The target was prefoldin subunit 4 from Osteoglossocephalai.

Target sequence: MAATMKGPVAVEDVNVTFEDQQKINKFARNTSRMTELKNEIEAKKKTLQNLQDASDDLMMFDDDSLLIPYQIGDVFISHTQEETQEMLEAAKETLEQEVKGLEDRVSAIQQLLGDLKVQLYAKFGNNINLEADES

Starting antibody Fv, numbered sequentially along each chain: VH: EVQLVESGGGLVQPGGSLRLSCAASGFKFSVAKMNWVRQAPGKGLEWVGFIRFRLLGDTTEYSTSVKGRFTISRDNSKNTLYLQMNSLRAEDTAVYYCARQRSFYALAFWGQGTLVTVSS VL: DIQMTQSPSSLSASVGDRVTITCRASSSVSFLHWYQQKPGKAPKLLIYDASNLQSGVPSRFSGSGSGTDYTLTISSLQPEDFATYYCQQGNSSSLTFGQGTKLEIK

Predicted structure:
């Protein structure tokens, strides 16, 4: 949770309205969601690198008579080297598009968080902390 | 080892046409996404377009500066990438590079380029 | 269309200096790469996806950044590093290069 209220001079309920609490909660939820999306992006980028490494490894087995297991869900299907390379390159294209979609969602959340940060700091100043501890 | 060799550059008049070739070796050309990138004399790099491979329908994408005038194609039996340039303009004067794409839309392997000069 | 703006456009530095070049995108990008180009030669990929060192590239090169702001750093400049550097973003529709940063020997 990246949003906290602090400050011993705050007057009880008068200083934080229901609407203010809703903005603070929205900030916290979207901060957590952004972190989840960034983790998903990193995982997909690691998969992309693994697919590139697999493609590079297949250059060492230039023999189409060698069938290569390829996992689809819980099932392995054997393919020629050329078929496997085509499937790897197509999978890379799909993952690249998925990462782009996730980055677009992260960008939208970053804009939302920026807007909320301006509003909350304008009202609460040093009495609120909206900065991530370890980002 | 990956090698890309461009050819077909030369002097051409405005409104003319020219076809560039890029001969590829050292990798499986038929499954590679291939790009054309150009560089006008004394200027920076400008992406021209790319072509996908057969499983993805050999589809193409172009920069707005050349769309409708340039066509990228490939002949996998000859390991050759082509750039057909029509309706050439003076601003198309550049060294044209072919490049092989890797993951992340990075261009890991480049040819040495071929010069196209569009001049009266 | 995404525009990539590099800073500075040129700089002079001495062997041994630490050099930093920045690249700013007009909107958030997912895949950002750095290239080195010497006069009369084709560009060479240095860094892919912001921070990954391409095989065969010296470890004095590093990259960082995300979203719209990216940085290439050379930790201790060598004589062979004097060149023009380009950033590049890519997606399924297009690739876009920055205008370049020329690094000259002082």

All structures and binding effects described here were computed, not measured.

The first design, VH Val31→Pro, came out ahead of the starting antibody in the prediction and was retained. Like valine, this CDR-H1 proline packed against target Gln85 and Glu86. Elsewhere, VH Phe53 reached target Ala90 and VL Ser92 reached target Gln97, while VH Arg102 lost its hydrogen bond to target Gln49. Proline may have helped by restraining the loop.

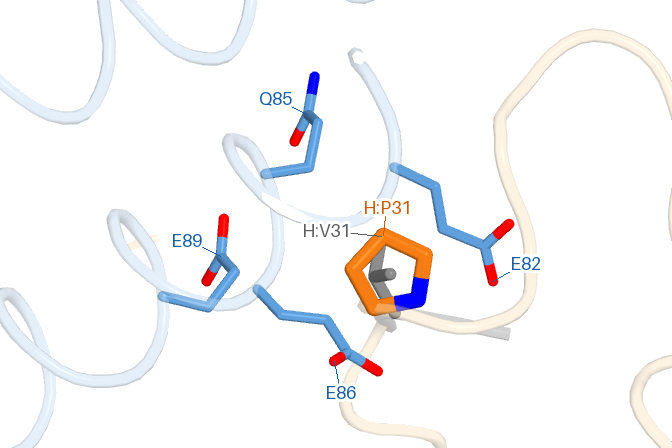
VH Val31→Pro beside target Glu82, Gln85, Glu86 and Glu89, with the old side chain gray, the new one orange and target residues blue. Each close-up shows one of several predicted models, with close polar atoms joined by dashes; a bond that most other predictions lack is treated as absent in the text.

With VH Phe27→Val + Ser103→Ala, predicted affinity increased again, and both mutations were kept. Val27 rested against target Met59, which phenylalanine had only grazed. In CDR-H3, Ala103 gave up serine's side-chain hydrogen bonds to target Gln52 and Lys92, but kept the backbone bond to Gln52 and added packing on target Leu48. Better nonpolar contact may have outweighed the polar losses, which included the salt bridge from VH Arg52 to target Glu93, though neither mutation was tested alone.

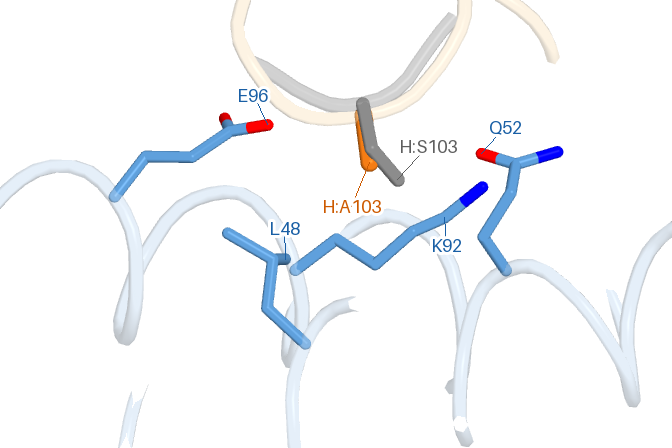
VH Ser103→Ala with target Leu48, Gln52, Lys92 and Glu96.

VH Ala103→Ile underperformed the best design so far in silico and was dropped. Isoleucine extended the packing to target Gln49 and Lys92. However, neighboring VH Arg102 traded its recently restored bond to target Gln49 for a salt bridge with target Asp56, and VH Phe109 left target Met59. The branched side chain may have been too bulky here.

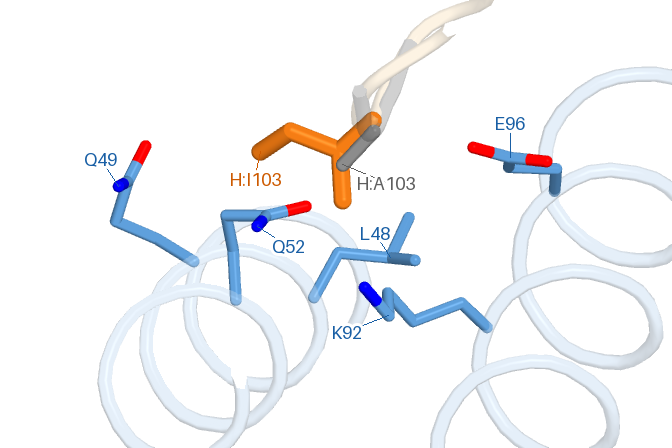
VH Ala103→Ile with target Leu48, Gln49, Gln52, Lys92 and Glu96.

VH Lys33→Thr + VH Arg100→Lys + VL Tyr48→Phe gave a much poorer predicted binder and was discarded. Threonine could not reproduce the salt bridge to target Glu93. Phenylalanine, lacking the framework tyrosine's hydroxyl, lost the hydrogen bond and most of the contact with target Gln49. VH position 100 only brushed target Met59 either way, so the polar losses were the likelier cause.

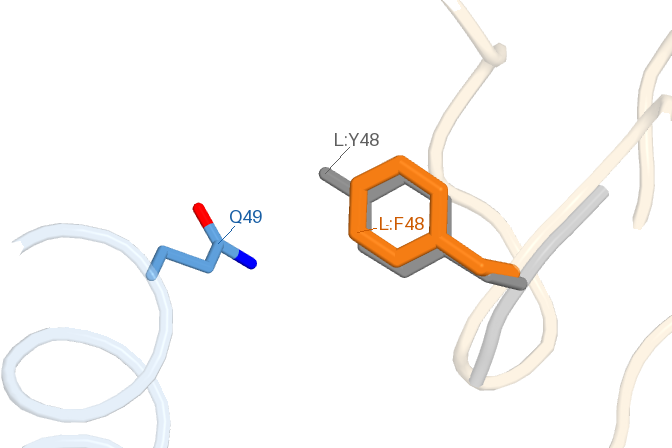
VL Tyr48→Phe with target Gln49.

VH Tyr105→Trp + VL Asp49→Val was predicted to be very harmful and was rejected. No reliable binding pose emerged. Previously, VH Tyr105 had hydrogen-bonded to target Glu93 and lain against Glu96, while VL Asp49 had formed a salt bridge with target Lys45. Either the larger ring or the missing charge could have been responsible.

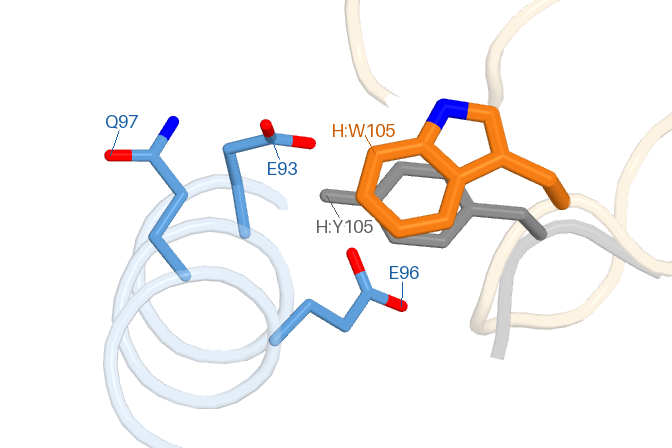
VH Tyr105→Trp, overlaid on the earlier design's pose, with target Glu93, Glu96 and Gln97.

VL Leu95→Tyr left predicted affinity essentially unchanged and was not adopted. Neither side chain at this CDR-L3 position engaged the target consistently. New contacts elsewhere, including a salt bridge from VH Arg54 to target Glu82, brought no net benefit.

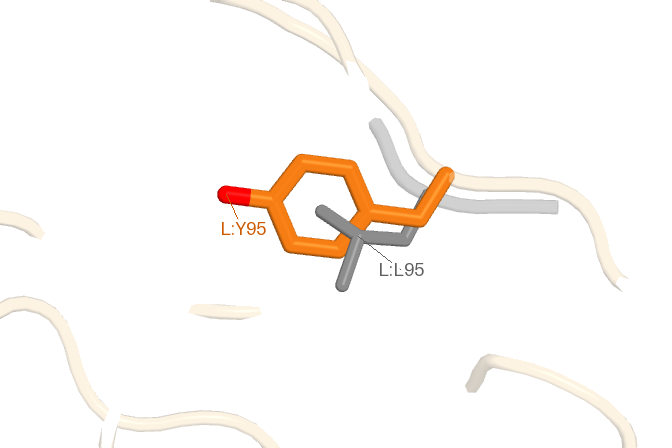
VL Leu95→Tyr, with no target residue near enough to be drawn.

VH Asp58→Tyr + VH Ala106→Ser + VL Asn91→Pro outperformed the best design so far in silico and became the basis for further mutations. Only VL Pro91 made steady contact, packing on target Lys100 where asparagine had not. VH Arg52 regained its salt bridge with target Glu93, while hydrogen bonds from VH Arg102 and Tyr105 disappeared. The new packing or altered loop shapes may have helped, but individual contributions were unresolved.

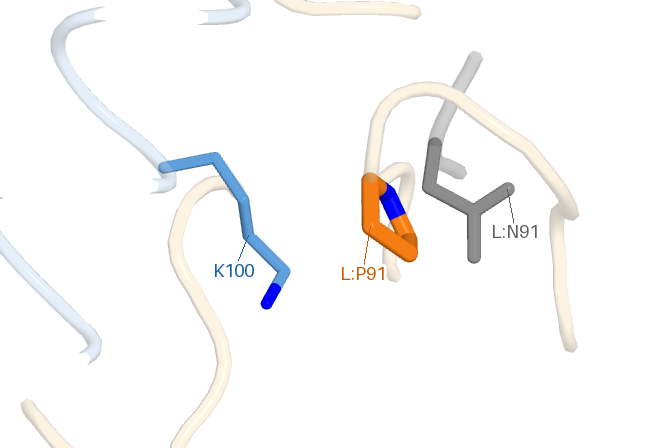
VL Asn91→Pro with target Lys100.

VH Phe109→Met was predicted to be harmless but no improvement, so phenylalanine stayed. Methionine packed on target Met59, which Phe109 no longer held, and VH Arg100 joined it. Extra contact at this spot apparently added little.

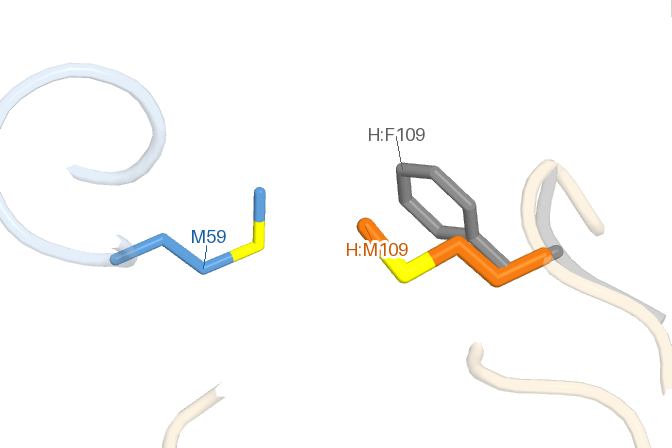
VH Phe109→Met with target Met59.

VH Ser30→Gly + VH Leu55→Phe + VL Tyr48→Ser came out behind in the prediction and was set aside. VH Phe55 added target Ala90 to leucine's contacts with Glu86 and Met87. However, VH Gly30 lost the hydrogen bond to target Glu82, VL Ser48 lost hold of target Gln49, and VH Ala103 slipped off target Leu48. These losses probably outweighed the added packing.

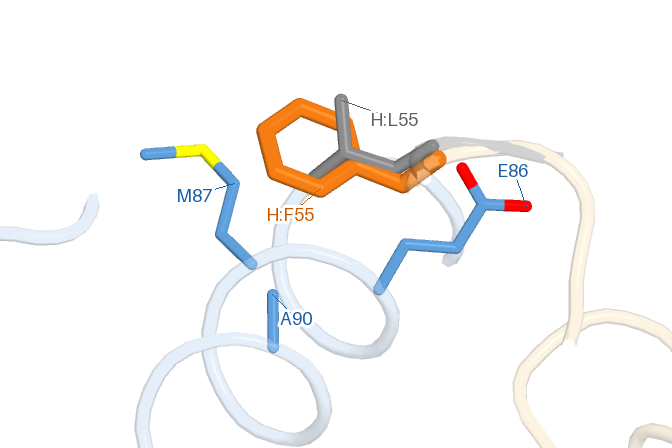
VH Leu55→Phe with target Glu86, Met87 and Ala90.

VH Phe53→Gly performed about level in silico and was not carried forward. The CDR-H2 ring's packing on target Glu86, Glu89 and Ala90 vanished, while VH Ser30 gained a hydrogen bond to Glu86. Either that bond compensated, or the ring had contributed less than its contacts suggested.

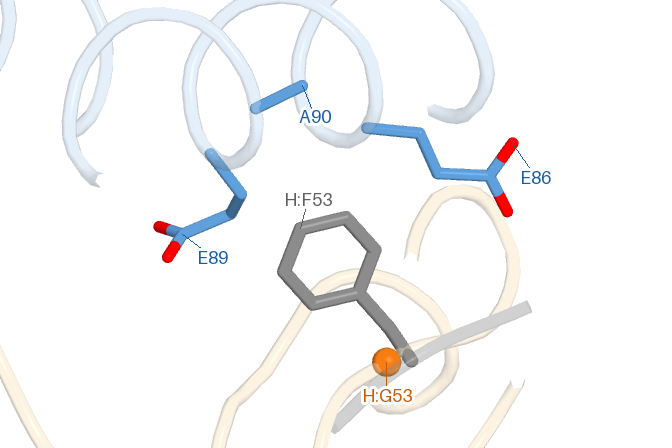
VH Phe53→Gly with target Glu86, Glu89 and Ala90.

For VH Phe104→Gly + VL Tyr48→Trp, predicted affinity hardly moved, and the best design so far stood. Glycine gave up packing on target Lys45 and Leu48 but preserved the backbone hydrogen bond to Glu96. Tryptophan still lay against target Gln49, without tyrosine's hydrogen bond. Both lost interactions may have been dispensable, although the two effects could also have cancelled.

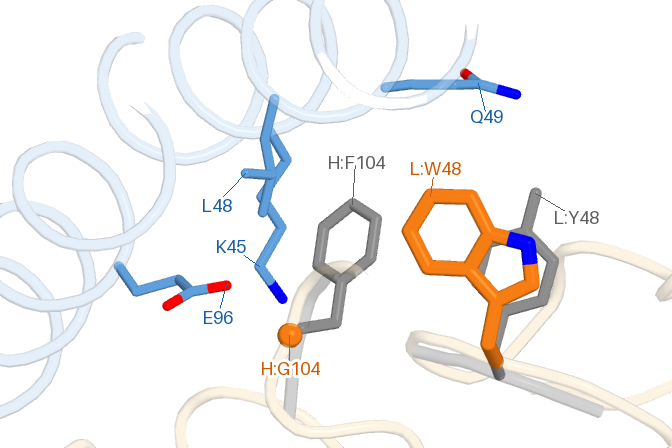
VH Phe104→Gly + VL Tyr48→Trp with target Lys45, Leu48, Gln49 and Glu96.

Predicted affinity decreased sharply with VH Arg102→Thr + VL Ser30→Tyr + VL Tyr48→Ser, which was discarded. VH Thr102 still touched target Gln52 but lacked arginine's salt bridge to Asp56. VL Tyr30 exchanged a backbone bond to target Lys45 for packing on Lys100, Glu103 and Asp104 and a hydrogen bond to Asp104. As before, VL Ser48 lost target Gln49 and VH Ala103 left target Leu48. The new contacts apparently could not offset a looser grip on this helix.

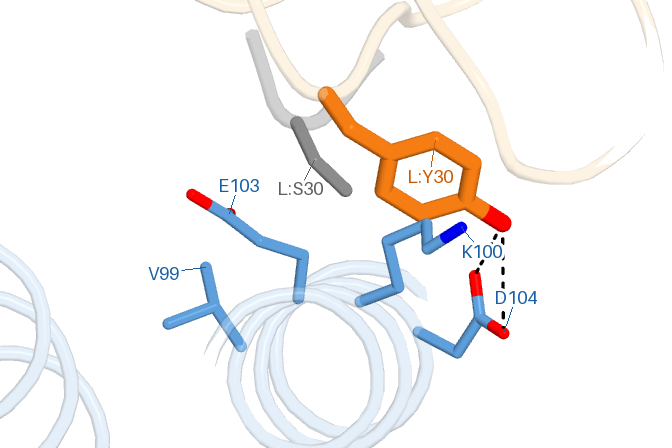
VL Ser30→Tyr with target Val99, Lys100, Glu103 and Asp104.

VH Leu56→Lys + Phe104→Ser was predicted to be harmful and was not kept. Lys56 stayed on target Ala90 but lost leucine's packing on Glu93, forming no salt bridge despite its charge. Ser104, like glycine earlier, retained only the backbone bond to target Glu96. Because removing that ring had been tolerated in another combination, suspicion fell tentatively on the lysine.

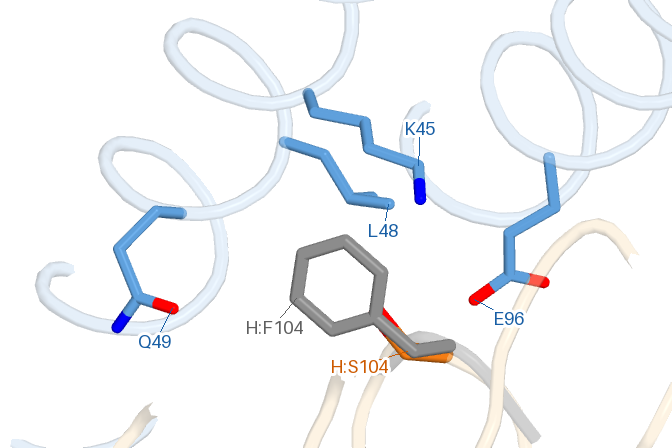
VH Phe104→Ser with target Lys45, Leu48, Gln49 and Glu96.

On its own, VL Phe31→Leu fell far behind in the prediction and was rejected. In CDR-L1, leucine still touched target Lys45 and Val99 but no longer reached Glu96. A new backbone bond from VL Val29 to target Glu103 did not compensate. The broad aromatic ring seemed important for spanning these helical surfaces.

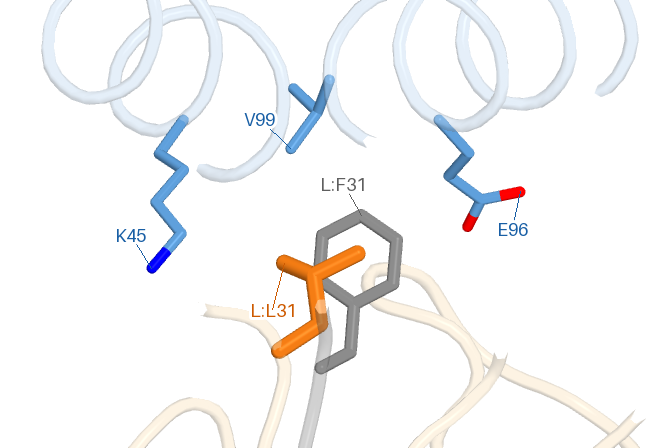
VL Phe31→Leu with target Lys45, Glu96 and Val99.

VH Pro31→His + Lys33→Tyr underperformed severely in silico and was dropped. The complex could not be modelled with confidence. The mutations replaced the compact proline against target Gln85 and Glu86 and the lysine paired with target Glu93. Crowding or loss of the charge were both plausible causes.

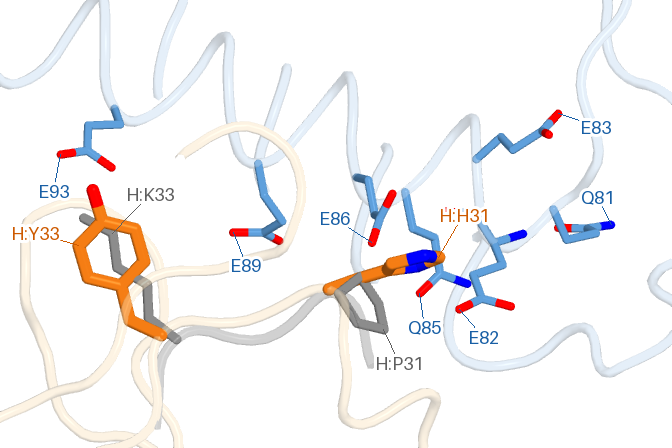
VH Pro31→His + Lys33→Tyr, overlaid on the earlier design's pose, with target residues including Glu82, Gln85, Glu86 and Glu93.

VH Phe53→Ser + VH Leu56→Lys + VL Phe31→Tyr was a poorer predicted binder and was not adopted. VH Ser53 merely grazed target Glu89, and VH Arg54 lost its packing on target Glu86. VH Lys56 this time kept both of leucine's contacts, while VL Tyr31 preserved phenylalanine's and added a hydrogen bond to the target Glu96 backbone. With glycine tolerated at VH position 53, the contacts offered no clear explanation, though VH Lys56 had again accompanied a decline.

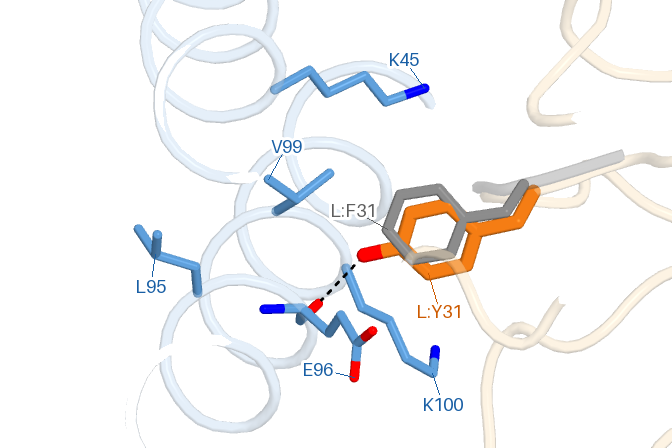
VL Phe31→Tyr with target Lys45, Leu95, Glu96, Val99 and Lys100.

The best design overall carried VH Phe27→Val + Val31→Pro + Asp58→Tyr + Ser103→Ala + Ala106→Ser, together with VL Asn91→Pro. It came out far ahead of the starting antibody in the prediction, with a confidently modelled interface.

Final sequence: VH: EVQLVESGGGLVQPGGSLRLSCAASGVKFSPAKMNWVRQAPGKGLEWVGFIRFRLLGYTTEYSTSVKGRFTISRDNSKNTLYLQMNSLRAEDTAVYYCARQRAFYSLAFWGQGTLVTVSS VL: DIQMTQSPSSLSASVGDRVTITCRASSSVSFLHWYQQKPGKAPKLLIYDASNLQSGVPSRFSGSGSGTDYTLTISSLQPEDFATYYCQQGPSSSLTFGQGTKLEIK

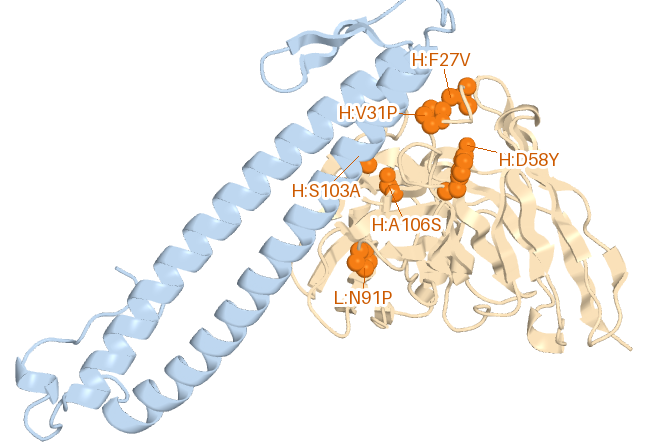
The final complex, with the target pale blue, the binder pale orange and side chains that differ from the start as orange spheres.

Overall, the predictions favored an aromatic ring at VL Phe31, against target Lys45, Glu96 and Val99, and a large ring at VL position 48 that maintained packing on target Gln49. They also favored complementary charges: VH Lys33 and Arg52 at target Glu93, VH Arg102 at target Asp56, and VL Asp49 at target Lys45, although none of these was mutated in isolation. Compact nonpolar residues suited VH positions 27, 31 and 103 and VL position 91, facing target Met59, Gln85/Glu86, Leu48/Gln52 and Lys100, respectively. The rings of VH Phe53 and Phe104 appeared more negotiable.

The predictions disfavored bulk at VH position 103 and leucine at VL position 31. On the weaker evidence of combined mutations, they also argued against removing those charges, serine at VL position 48 and lysine at VH position 56. Additional contacts alone did not reliably increase predicted affinity.